Fitting a nanobody to a Dialister methyltransferase

A phenylalanine projects from a loop of this target, a SAM-dependent methyltransferase from Dialister, near a short strand and a second, more polar loop. The binder is a nanobody, and every structure and binding change described here is a computational prediction, not an observation.

The target sequence, possibly one domain of the protein: MNTGVTTIRNYSRPVRDEARERASALALPYVPREGTLEDMAAMNHMEGFLIYGKKQPSFWTGGEEYRFHLGTAVLRTAQMERGNSDRLCRLLPPERPLSVLDATFGQGGDSTVMSWFLGKEGNVTSLEKSTVLYEIGRVGLSSFDGGNERITKALRHIHLLHEDFRTFLQKAAPKSFDVIYFDTMFRAPVKRDVNRMEGFRRAASYDLLDEEILTLALHIARKRIIVKERPFSLLFQNSLFSSIYSHQGQSTAYGVIDV

The starting nanobody: QVQLVESGGRLVQTGGSLRLSCAASGDTSRILGMGWFRQAPGKEREFVAAIWFYNDTTYYADSVAGRFTISRDNAKNTVALQMNSLKPEDTAIYYCAAIVKLEEDLVKFYWGQGTQVTVSS

Folding the sequences together gives this model.
């Protein structure tokens, strides 16, 4: 995806300097803000912009804008406070301390919920290959106000890395994480350029999980590998999976490999 | 506890149509959904279509979307796959599968024996 870095229209010099510094750090072209984002995209042959000037950077593409947000994590954490179990967190081993590798950070929802659930007794390390999703997540985890102290602490406790999970797993030390988590859902090819934000995320994450990756993960995980997928995913037919969790009214299932 | 029996596989011409059926028996009250997979000679098994019994939501592989239709027959424990505009690359053994609830949200997959579909030029 051809992405530039720019600013809001009425930017200060510190904002411009930040955008230029981040563009350099991310190896993305800096484009000075002049006019509308649509005109800048056309003039510079770009499909989108990472935009600085507010507390959180945003990503604009095709008239739509993505910012860091908690998504379903607010509801999921609230449900756990009410005494209900979370579909993902209930699959985490009970031993503490617990180290978790979230190989597919994305918008950070699952990482946030796991970090919230584990609290001080756990560490969540998260991977994100997409430069845009990484940068938005980096700032969100470090400075976003979660609306309450526990969610905010959960965000600060996540260690986000700009990494491809295949490369990371090839280099990781054996038995270096208790749990490895993958969310590989919805590689639906699609209509052209529909769901621009979702399509970007899917292209960055979902076409990489195969038996080779599961084999690598088996050497790295001490206790459990957890995979979120569609209920009828062929990945779940791999004999490594000890259990599959699915519920009516749910478009997702979790496969569990006990190491 | 659940047995699946496919039927309807046969030889058809390119461009033709075929309807497969899968009947479930045994402890069928716990079936959450059913689907079809296929395996061509020398290839890995692949997903074709599925239907979720809760709300009849359907899912299709890209290679069959628009040509195949999965549905439940009048008997609630029977699903059908209507295959239209058949191509030689649709030649495969077609397997029925079911997701069955064991407890809470734990599930188990059950498989049929398969039915052969051959699409000739």
């Amino acid at each position: 995806m051809n992405t530039g870095v720019t600013t809001i229209r009425n930017y200060s010099r510190p904002v411009r300097d930040e955008a230029r510094e981040r563009a350099s750090a991310l190896a993305l072209p800096y484009v000075p803000r002049e006019g509308t984002l649509e005109d800048m995209a056309a003039m510079n042959h770009m499909e989108g912009f990472l935009i600085y000037g507010k507390k959180q950077p945003s990503f604009w593409t095709g008239g739509e804008e993505y910012r860091f947000h908690l998504g379903t994590a607010v509801l999921r954490t609230a449900q756990m406070e009410r005494g209900n179990s979370d579909r993902l967190c209930r699959l985490l081993p009970p031993e503490r301390p617990l180290s978790v590798l979230d190989a597919t950070f994305g918008q950070g929802g699952d990482s946030t919920v796991m970090s919230w659930f584990l609290g001080k007794e756990g560490n969540v390390t998260s991977l994100e290959k997409s430069t845009v999703l990484y940068e938005i997540g980096r700032v969100g985890l470090s400075s976003f106000d979660g609306g309450n102290e526990r969610i905010t602490k959960a965000l600060r406790h996540i260690h986000l890395l700009h990494e491809d999970f295949r490369t990371f797993l090839q280099k990781a030390a054996p038995k270096s994480f208790d749990v490895i988590y993958f969310d590989t859902m919805f590689r639906a090819p699609v209509k052209r350029d529909v769901n621009r934000m979702e399509g970007f995320r899917r292209a960055a994450s979902y076409d990489l999980l195969d038996e080779e990756i599961l084999t690598l993960a088996l050497h790295i995980a001490r206790k459990r590998i957890i995979v979120k997928e569609r209920p009828f995913s062929l990945l779940f037919q791999n004999s490594l999976f000890s259990s599959i969790y699915s519920h009516q009214g749910q478009s997702t299932a979790y496969g569990v490999i006990d190491v | 506890q659940v047995q699946l029996v496919e039927s309807g596989g046969r030889l058809v011409q390119t461009g033709g149509s075929l309807r497969l059926s899968c009947a479930a028996s045994g402890d069928t009250s716990r079936i959450l959904g059913m689907g079809w997979f296929r395996q061509a000679p020398g290839k890995e098994r692949e997903f074709v279509a599925a239907i979720w019994f809760y709300n009849d939501t359907t899912y299709y592989a890209d290679s069959v979307a628009g040509r195949f239709t999965i549905s439940r027959d009048n008997a609630k424990n029977t699903v059908a796959l209507q295959m239209n505009s058949l191509k030689p690359e649709d030649t495969a053994i077609y397997y029925c599968a079911a997701i069955v609830k064991l407890e809470e949200d734990l599930v188990k997959f059950y498989w049929g024996q398969g039915t052969q579909v051959t699409v000739s030029s």

Numbering is sequential along each chain, not by an antibody scheme. The nanobody's framework and binding loops (CDRs) surround the target's Phe232, while CDR3 runs along the target's Ile244 to Ser246. All mutations are in the nanobody, and each mutant is compared with the parent sequence, the best design so far.

Imagine aspartate in place of Gly35, threonine in place of Trp52 and isoleucine in place of Phe109. How would affinity compare?

Result: Predicted affinity is far lower. In the parent, Trp52 in CDR2 and Phe109 in CDR3 both rest against the target's Pro231 and Phe232, and Gly35 in CDR1 lies nearby. The mutant cannot be placed reliably, perhaps because it removes these rings while putting a charge beside a hydrophobic patch.

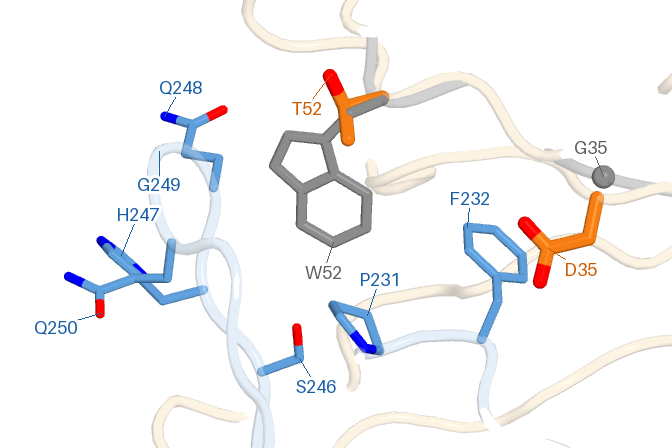
Thr52 and Asp35, laid onto the parent's pose near the target's Pro231 and Phe232, with old side chains gray, new ones orange and target residues blue. In every panel, a dashed line is a polar contact in that particular model; the text goes by what most predictions agree on, which may be fewer bonds.

With asparagine in place of Leu32, asparagine in place of Tyr59 and methionine in place of Ile99, would binding remain the same?

Result: No, it is predicted to increase, and this becomes the parent sequence. Leu32 in CDR1 only grazed the target, whereas Asn32 hydrogen-bonds to its Gln248, a natural pairing of amides. Met99 in CDR3 keeps Pro231 and Phe232 and reaches Ser246. Asn59 makes no lasting contact, and the framework's Trp111 loses its hydrogen bond to Gln237.

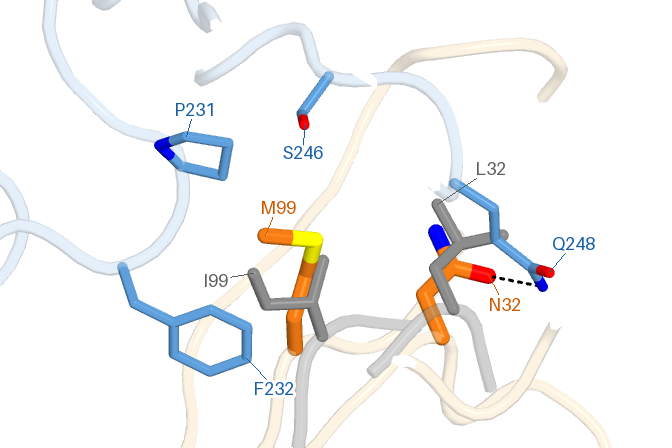
Methionine in place of Ile99 and asparagine in place of Leu32, with the target's Phe232, Ser246 and Gln248.

How does a mutant fare with asparagine in place of Asp105, arginine in place of Leu106 and glutamine in place of Phe109?

Result: It fares far worse in the model. Neutral Asn105 gives up the salt bridge to the target's Arg90, though it hydrogen-bonds to His247. Arg106 keeps Tyr245 but loses Ser243, and Gln109 only skims Phe232 and Ile244. Polar replacements probably cover this surface poorly.

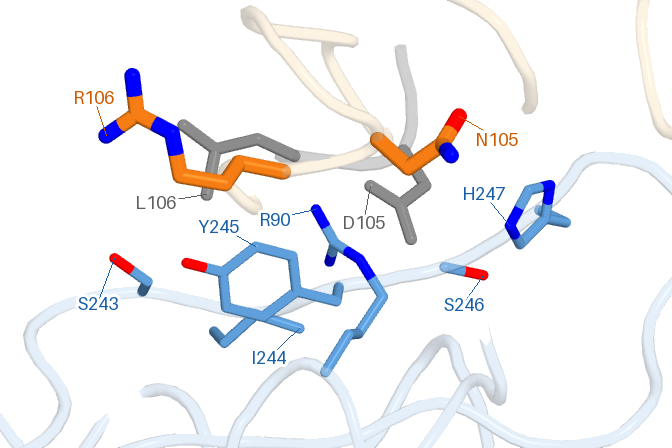
Asparagine in place of Asp105 and arginine in place of Leu106, with the target's Arg90, Tyr245 and His247.

Is binding diminished by leucine in place of Asn32, phenylalanine in place of Ala50, phenylalanine in place of Leu106 and isoleucine in place of Phe109?

Result: Yes, sharply, by prediction, and no dependable pose emerges. Leucine cannot make Asn32's hydrogen bond. Ala50 in CDR2 already touches the target's Phe232, so a ring there may crowd it. Hydrophobicity alone seems insufficient.

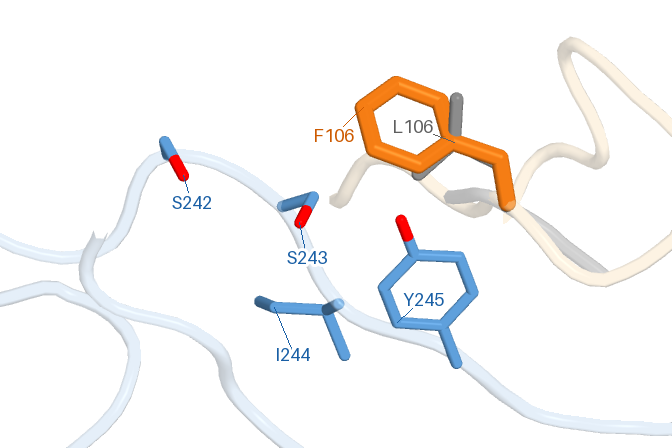
Phenylalanine in place of Leu106, with the target's Ser243 and Tyr245.

Suppose we put tyrosine in place of Ile31, lysine in place of Asp105 and histidine in place of Leu106. Where would affinity stand?

Result: Computed affinity is much lower, and the pose is uncertain. Ile31 had no lasting contact to lose. Lys105, however, could face repulsion from the target's Arg90, and histidine offers Tyr245 a more polar partner than leucine.

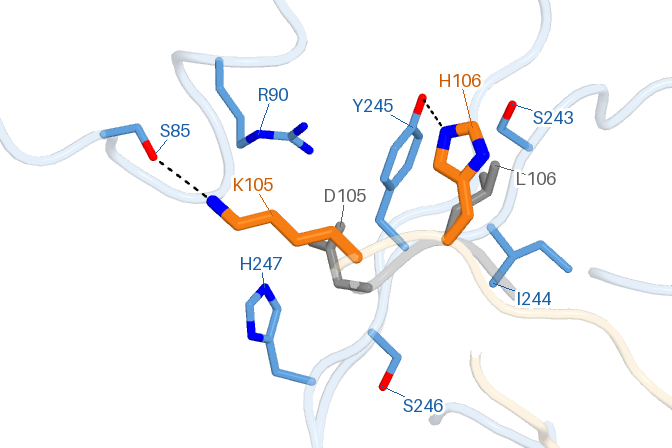
Lysine in place of Asp105 and histidine in place of Leu106, with the target's Arg90 and Tyr245.

If the only differences were valine in place of Met34, valine in place of Thr57 and isoleucine in place of Met99, would binding hold steady?

Result: No, it is expected to increase, and these mutations are carried forward. Val34, like methionine, just brushes the target's Phe232, Val57 stays clear, and Ile99 gives up Ser246. These contacts do not explain the gain, although elsewhere Trp111 meets Leu234 and recovers its hydrogen bond to Gln237.

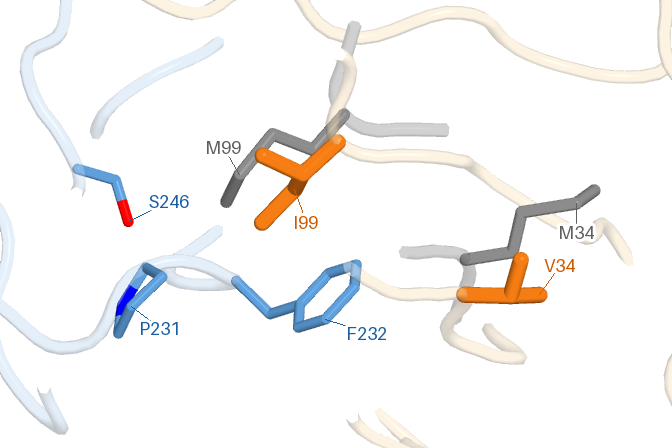
Isoleucine in place of Met99 and valine in place of Met34, with the target's Pro231, Phe232 and Ser246.

Could you describe the effect of alanine in place of Gly35, phenylalanine in place of Trp52, serine in place of Tyr54 and methionine in place of Ile99?

Result: The mutant is predicted to bind better and becomes the parent sequence. Ala35's methyl group reaches the target's Phe232, Phe52 retains Pro231 and Phe232, and Met99 regains Ser246. Ser54 in CDR2 stays against Gln248 and adds a hydrogen bond to the Gly249 backbone, which a small hydroxyl side chain can approach closely. The credit cannot be divided.

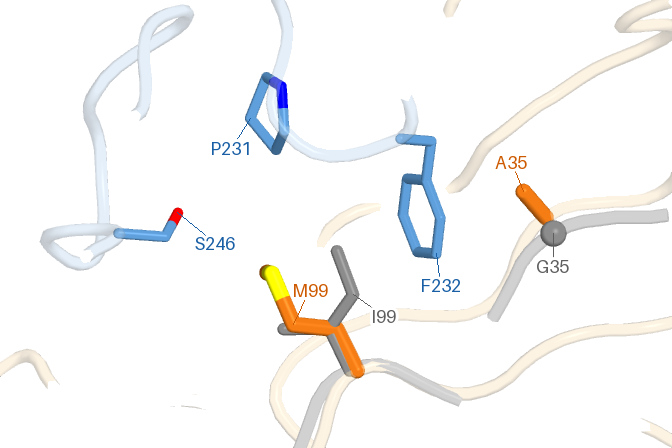
Methionine in place of Ile99 and alanine in place of Gly35, with the target's Pro231, Phe232 and Ser246.

Does binding weaken with aspartate in place of Ser29, glycine in place of Ala35 and tyrosine in place of Asn59?

Result: No, modelled binding is about the same, and the parent stays. Position 29 remains out of steady contact, and Tyr59 merely grazes the target's Arg230. Gly35 loosens the contact with Phe232, suggesting that alanine's methyl group is dispensable.

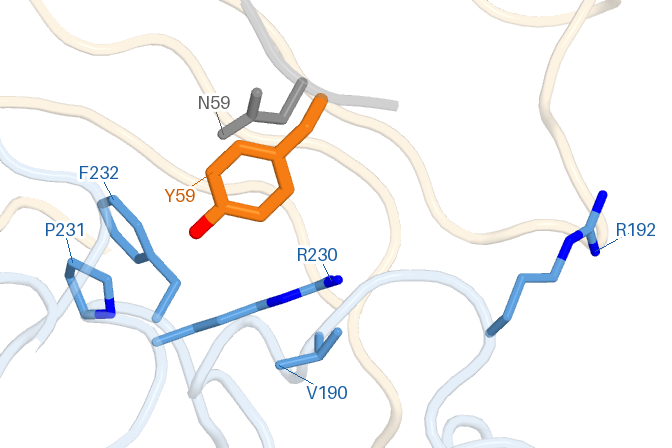
Tyrosine in place of Asn59, with the target's Arg230, Pro231 and Phe232.

Picture isoleucine in place of Asp105, tyrosine in place of Leu106 and methionine in place of Phe109. How would affinity compare?

Result: It is predicted to be far lower, with no trustworthy pose. In the current parent, Asp105 hydrogen-bonds to the target's His247 instead of pairing with Arg90, and isoleucine's side chain can do neither. The new shapes at 106 and 109 may also fit poorly around the strand.

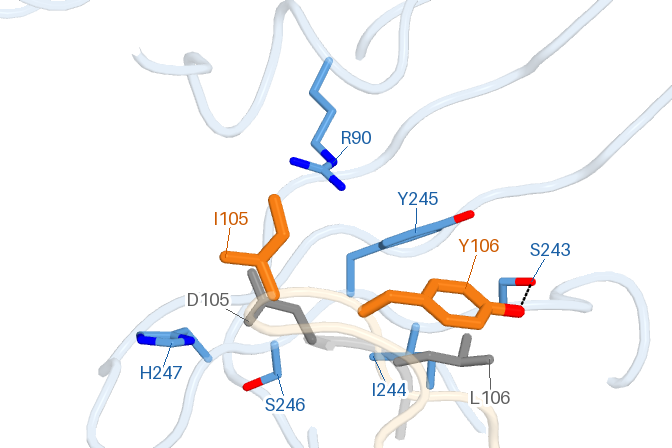
Isoleucine in place of Asp105 and tyrosine in place of Leu106, with the target's Tyr245 and His247.

Would binding remain the same with alanine in place of Asp105, isoleucine in place of Leu106 and glutamine in place of Val107?

Result: No, computed binding falls steeply, and the pose is unresolved. The parent's residues 105 and 107 make backbone hydrogen bonds with the target's Ser246 and Ile244, much like a neighbouring strand. Removing the carboxylate and reshaping the adjacent hydrophobic side chains may unsettle that pairing.

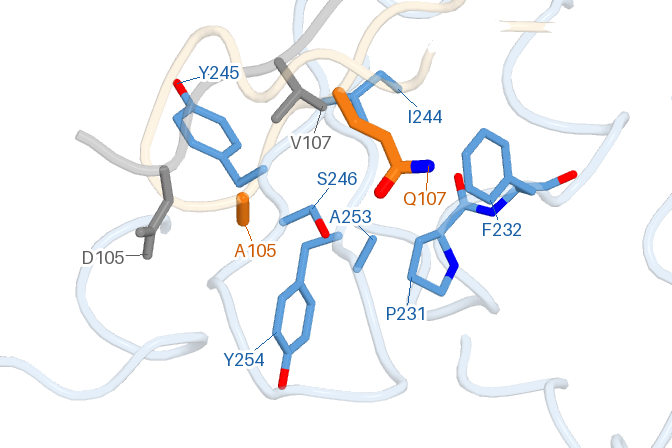
Alanine in place of Asp105 and glutamine in place of Val107, laid onto the parent's pose by the target's Ile244 and Ser246.

How does the binder fare with alanine in place of Gly33, aspartate in place of Ala98 and proline in place of Asp105?

Result: Much worse, the model predicts. Pro105 keeps the backbone bond to the target's Ser246 but loses the hydrogen bond to His247. Ala33 gains contact with Phe232, yet Asp98 brings a charge near that ring, Phe52 slips off it, and Met99 leaves Pro231.

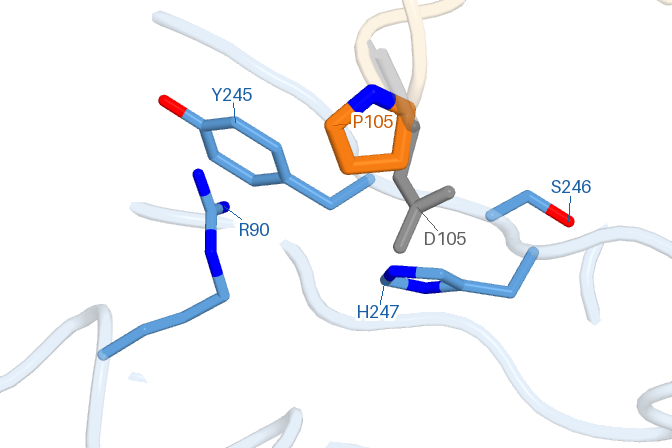
Proline in place of Asp105, with the target's Arg90, Ser246 and His247.

Is binding diminished by glutamate in place of Asn55, tryptophan in place of Ala97 and phenylalanine in place of Val107?

Result: Yes, heavily in the prediction, which yields no reliable pose. Asn55 was only marginally near the target's Gly249. Ala97 sat close to Phe232, and Val107 against Ile244 and Ser246, where large rings may lack room.

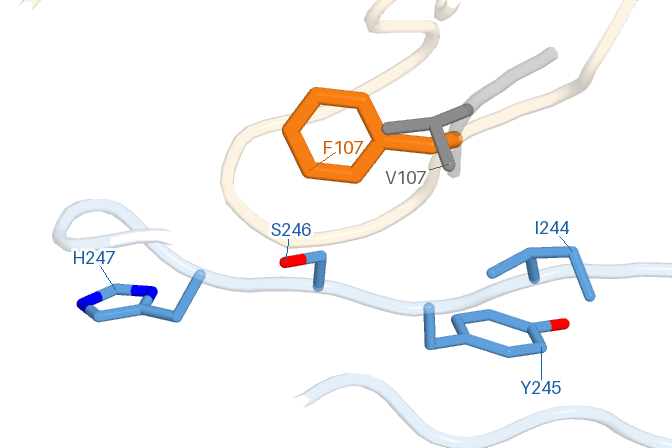
Phenylalanine in place of Val107, with the target's Ile244 and Ser246.

Imagine glycine in place of Ala35, glutamate in place of Phe52 and glycine in place of Glu104. What happens to affinity?

Result: Predicted affinity is roughly unchanged, and the parent is retained. Glu52 leaves the target's Pro231 and Phe232, Gly35 loosens its contact, and Gly104 forfeits a salt bridge to Arg90. The contacts do not explain this tolerance, but neither that ring nor that bridge appears essential.

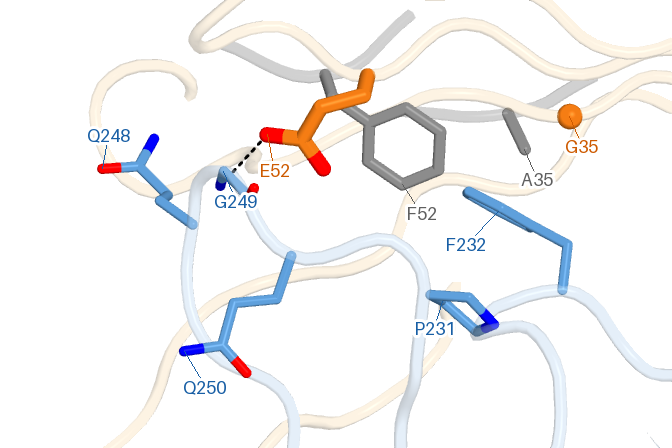
Glutamate in place of Phe52 and glycine in place of Ala35, with the target's Phe232, Gln248 and Gly249.

Given histidine in place of Phe52, leucine in place of Ser54, serine in place of Leu106 and glycine in place of Phe109, would binding stay level?

Result: No, it is expected to drop greatly, and the mutant finds no convincing pose. Leu54 lacks the hydroxyl that reached the target's Gly249. Since position 52 accepts even glutamate, a likelier cause than His52 is stripping the hydrophobic cover from Tyr245, Ile244 and Phe232.

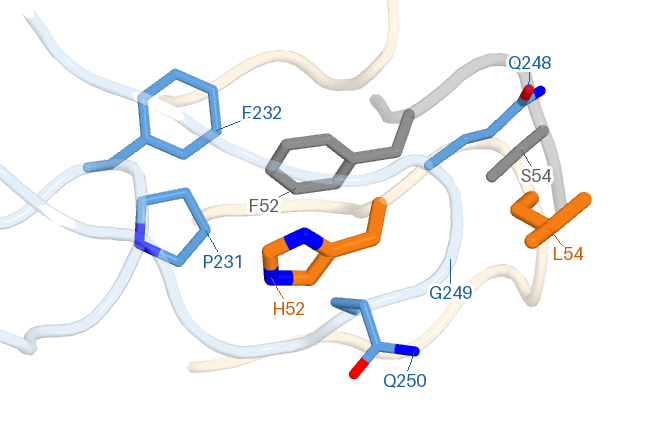
Leucine in place of Ser54 and histidine in place of Phe52, with the target's Phe232, Gln248 and Gly249.

What would you expect from tryptophan in place of Ser54, proline in place of Val107 and leucine in place of Phe109?

Result: Modelled binding is far worse, and the placement is uncertain. Proline has no backbone NH to donate, so it may break the pairing with the target's Ile244. The mutant also lacks Ser54's hydroxyl and Phe109's ring.

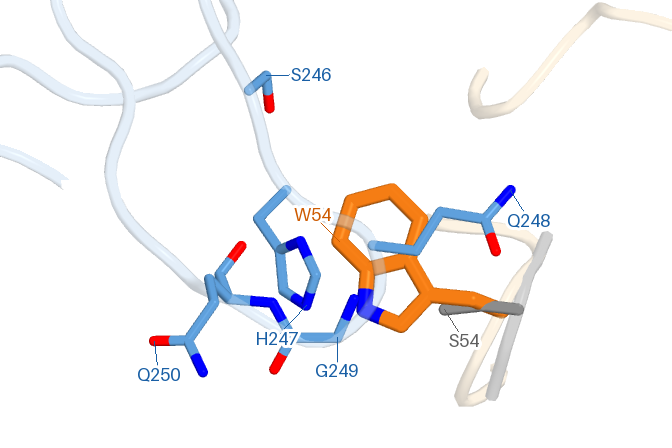
Tryptophan in place of Ser54, laid onto the parent's pose near the target's Gln248 and Gly249.

Is binding reduced by isoleucine in place of Val34, isoleucine in place of Phe52 and tyrosine in place of Phe109?

Result: No, it is predicted to be comparable, and the parent stands. Ile34 and Ile52 only brush the target's Phe232. Tyr109 preserves the ring's contacts with Pro231, Phe232 and Ile244 and adds a hydrogen bond to the Pro231 backbone, suggesting that either aromatic can serve.

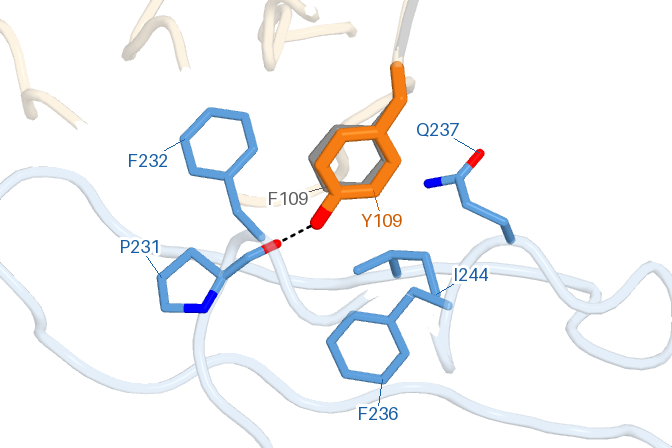
Tyrosine in place of Phe109, with the target's Pro231, Phe232 and Ile244.

Consider glycine in place of Ala35, leucine in place of Asn55 and glutamate in place of Asp105. How would affinity compare?

Result: Computed affinity is far lower. Glu105 forms salt bridges with the target's Arg87 and Arg90 but loses the His247 hydrogen bond, while Asn32 and Ser54 lose theirs to Gln248 and Gly249. Gly35 was tolerated before and Leu55 makes no lasting contact, so the longer acid may be shifting the binder.

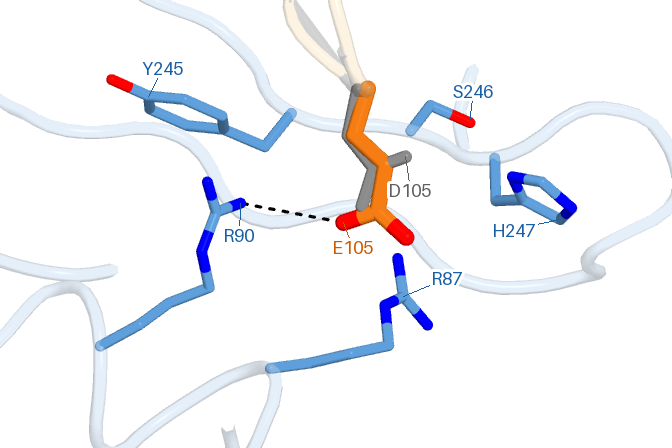
Glutamate in place of Asp105, with the target's Arg87, Arg90 and His247.

The best design overall is the mutant that introduced Ala35, Phe52 and Ser54 and restored Met99, while inheriting Asn32, Val34, Val57 and Asn59. It is predicted to bind far better than the starting nanobody, with a confidently modelled interface.

Its sequence: QVQLVESGGRLVQTGGSLRLSCAASGDTSRINGVAWFRQAPGKEREFVAAIFFSNDVTNYADSVAGRFTISRDNAKNTVALQMNSLKPEDTAIYYCAAMVKLEEDLVKFYWGQGTQVTVSS

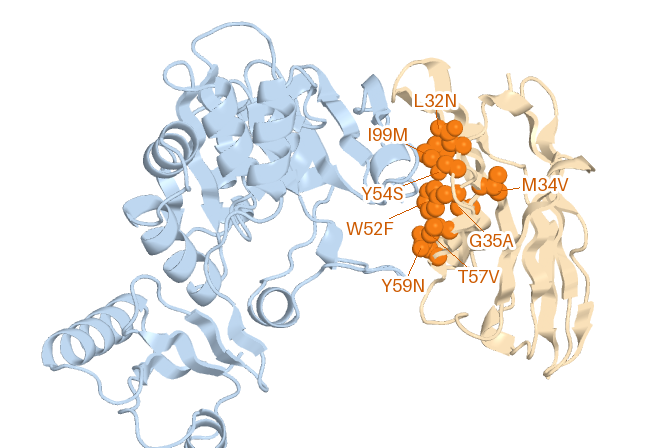
The final complex, with the target pale blue, the binder pale orange and side chains that differ from the start as orange spheres.

What does this target want? The predictions favor a CDR3 paired with its Ile244 to Ser246 stretch, with aspartate at binder position 105, leucine at 106, valine at 107, and phenylalanine or tyrosine at 109. Every large loss disturbed this set, although always alongside other mutations.

Around the target's Phe232, they favor small residues at binder positions 35, 50 and 97 and methionine or isoleucine at 99, with the framework's Phe37 and Trp111 covering Leu234. Small polar side chains at 32 and 54 suit the target's Gln248 and Gly249, while 52 and 104 appear more forgiving. The predictions argue against bulk or charge pressed into Phe232, proline in the paired stretch, and trading well-placed hydrogen bonds for extra salt bridges.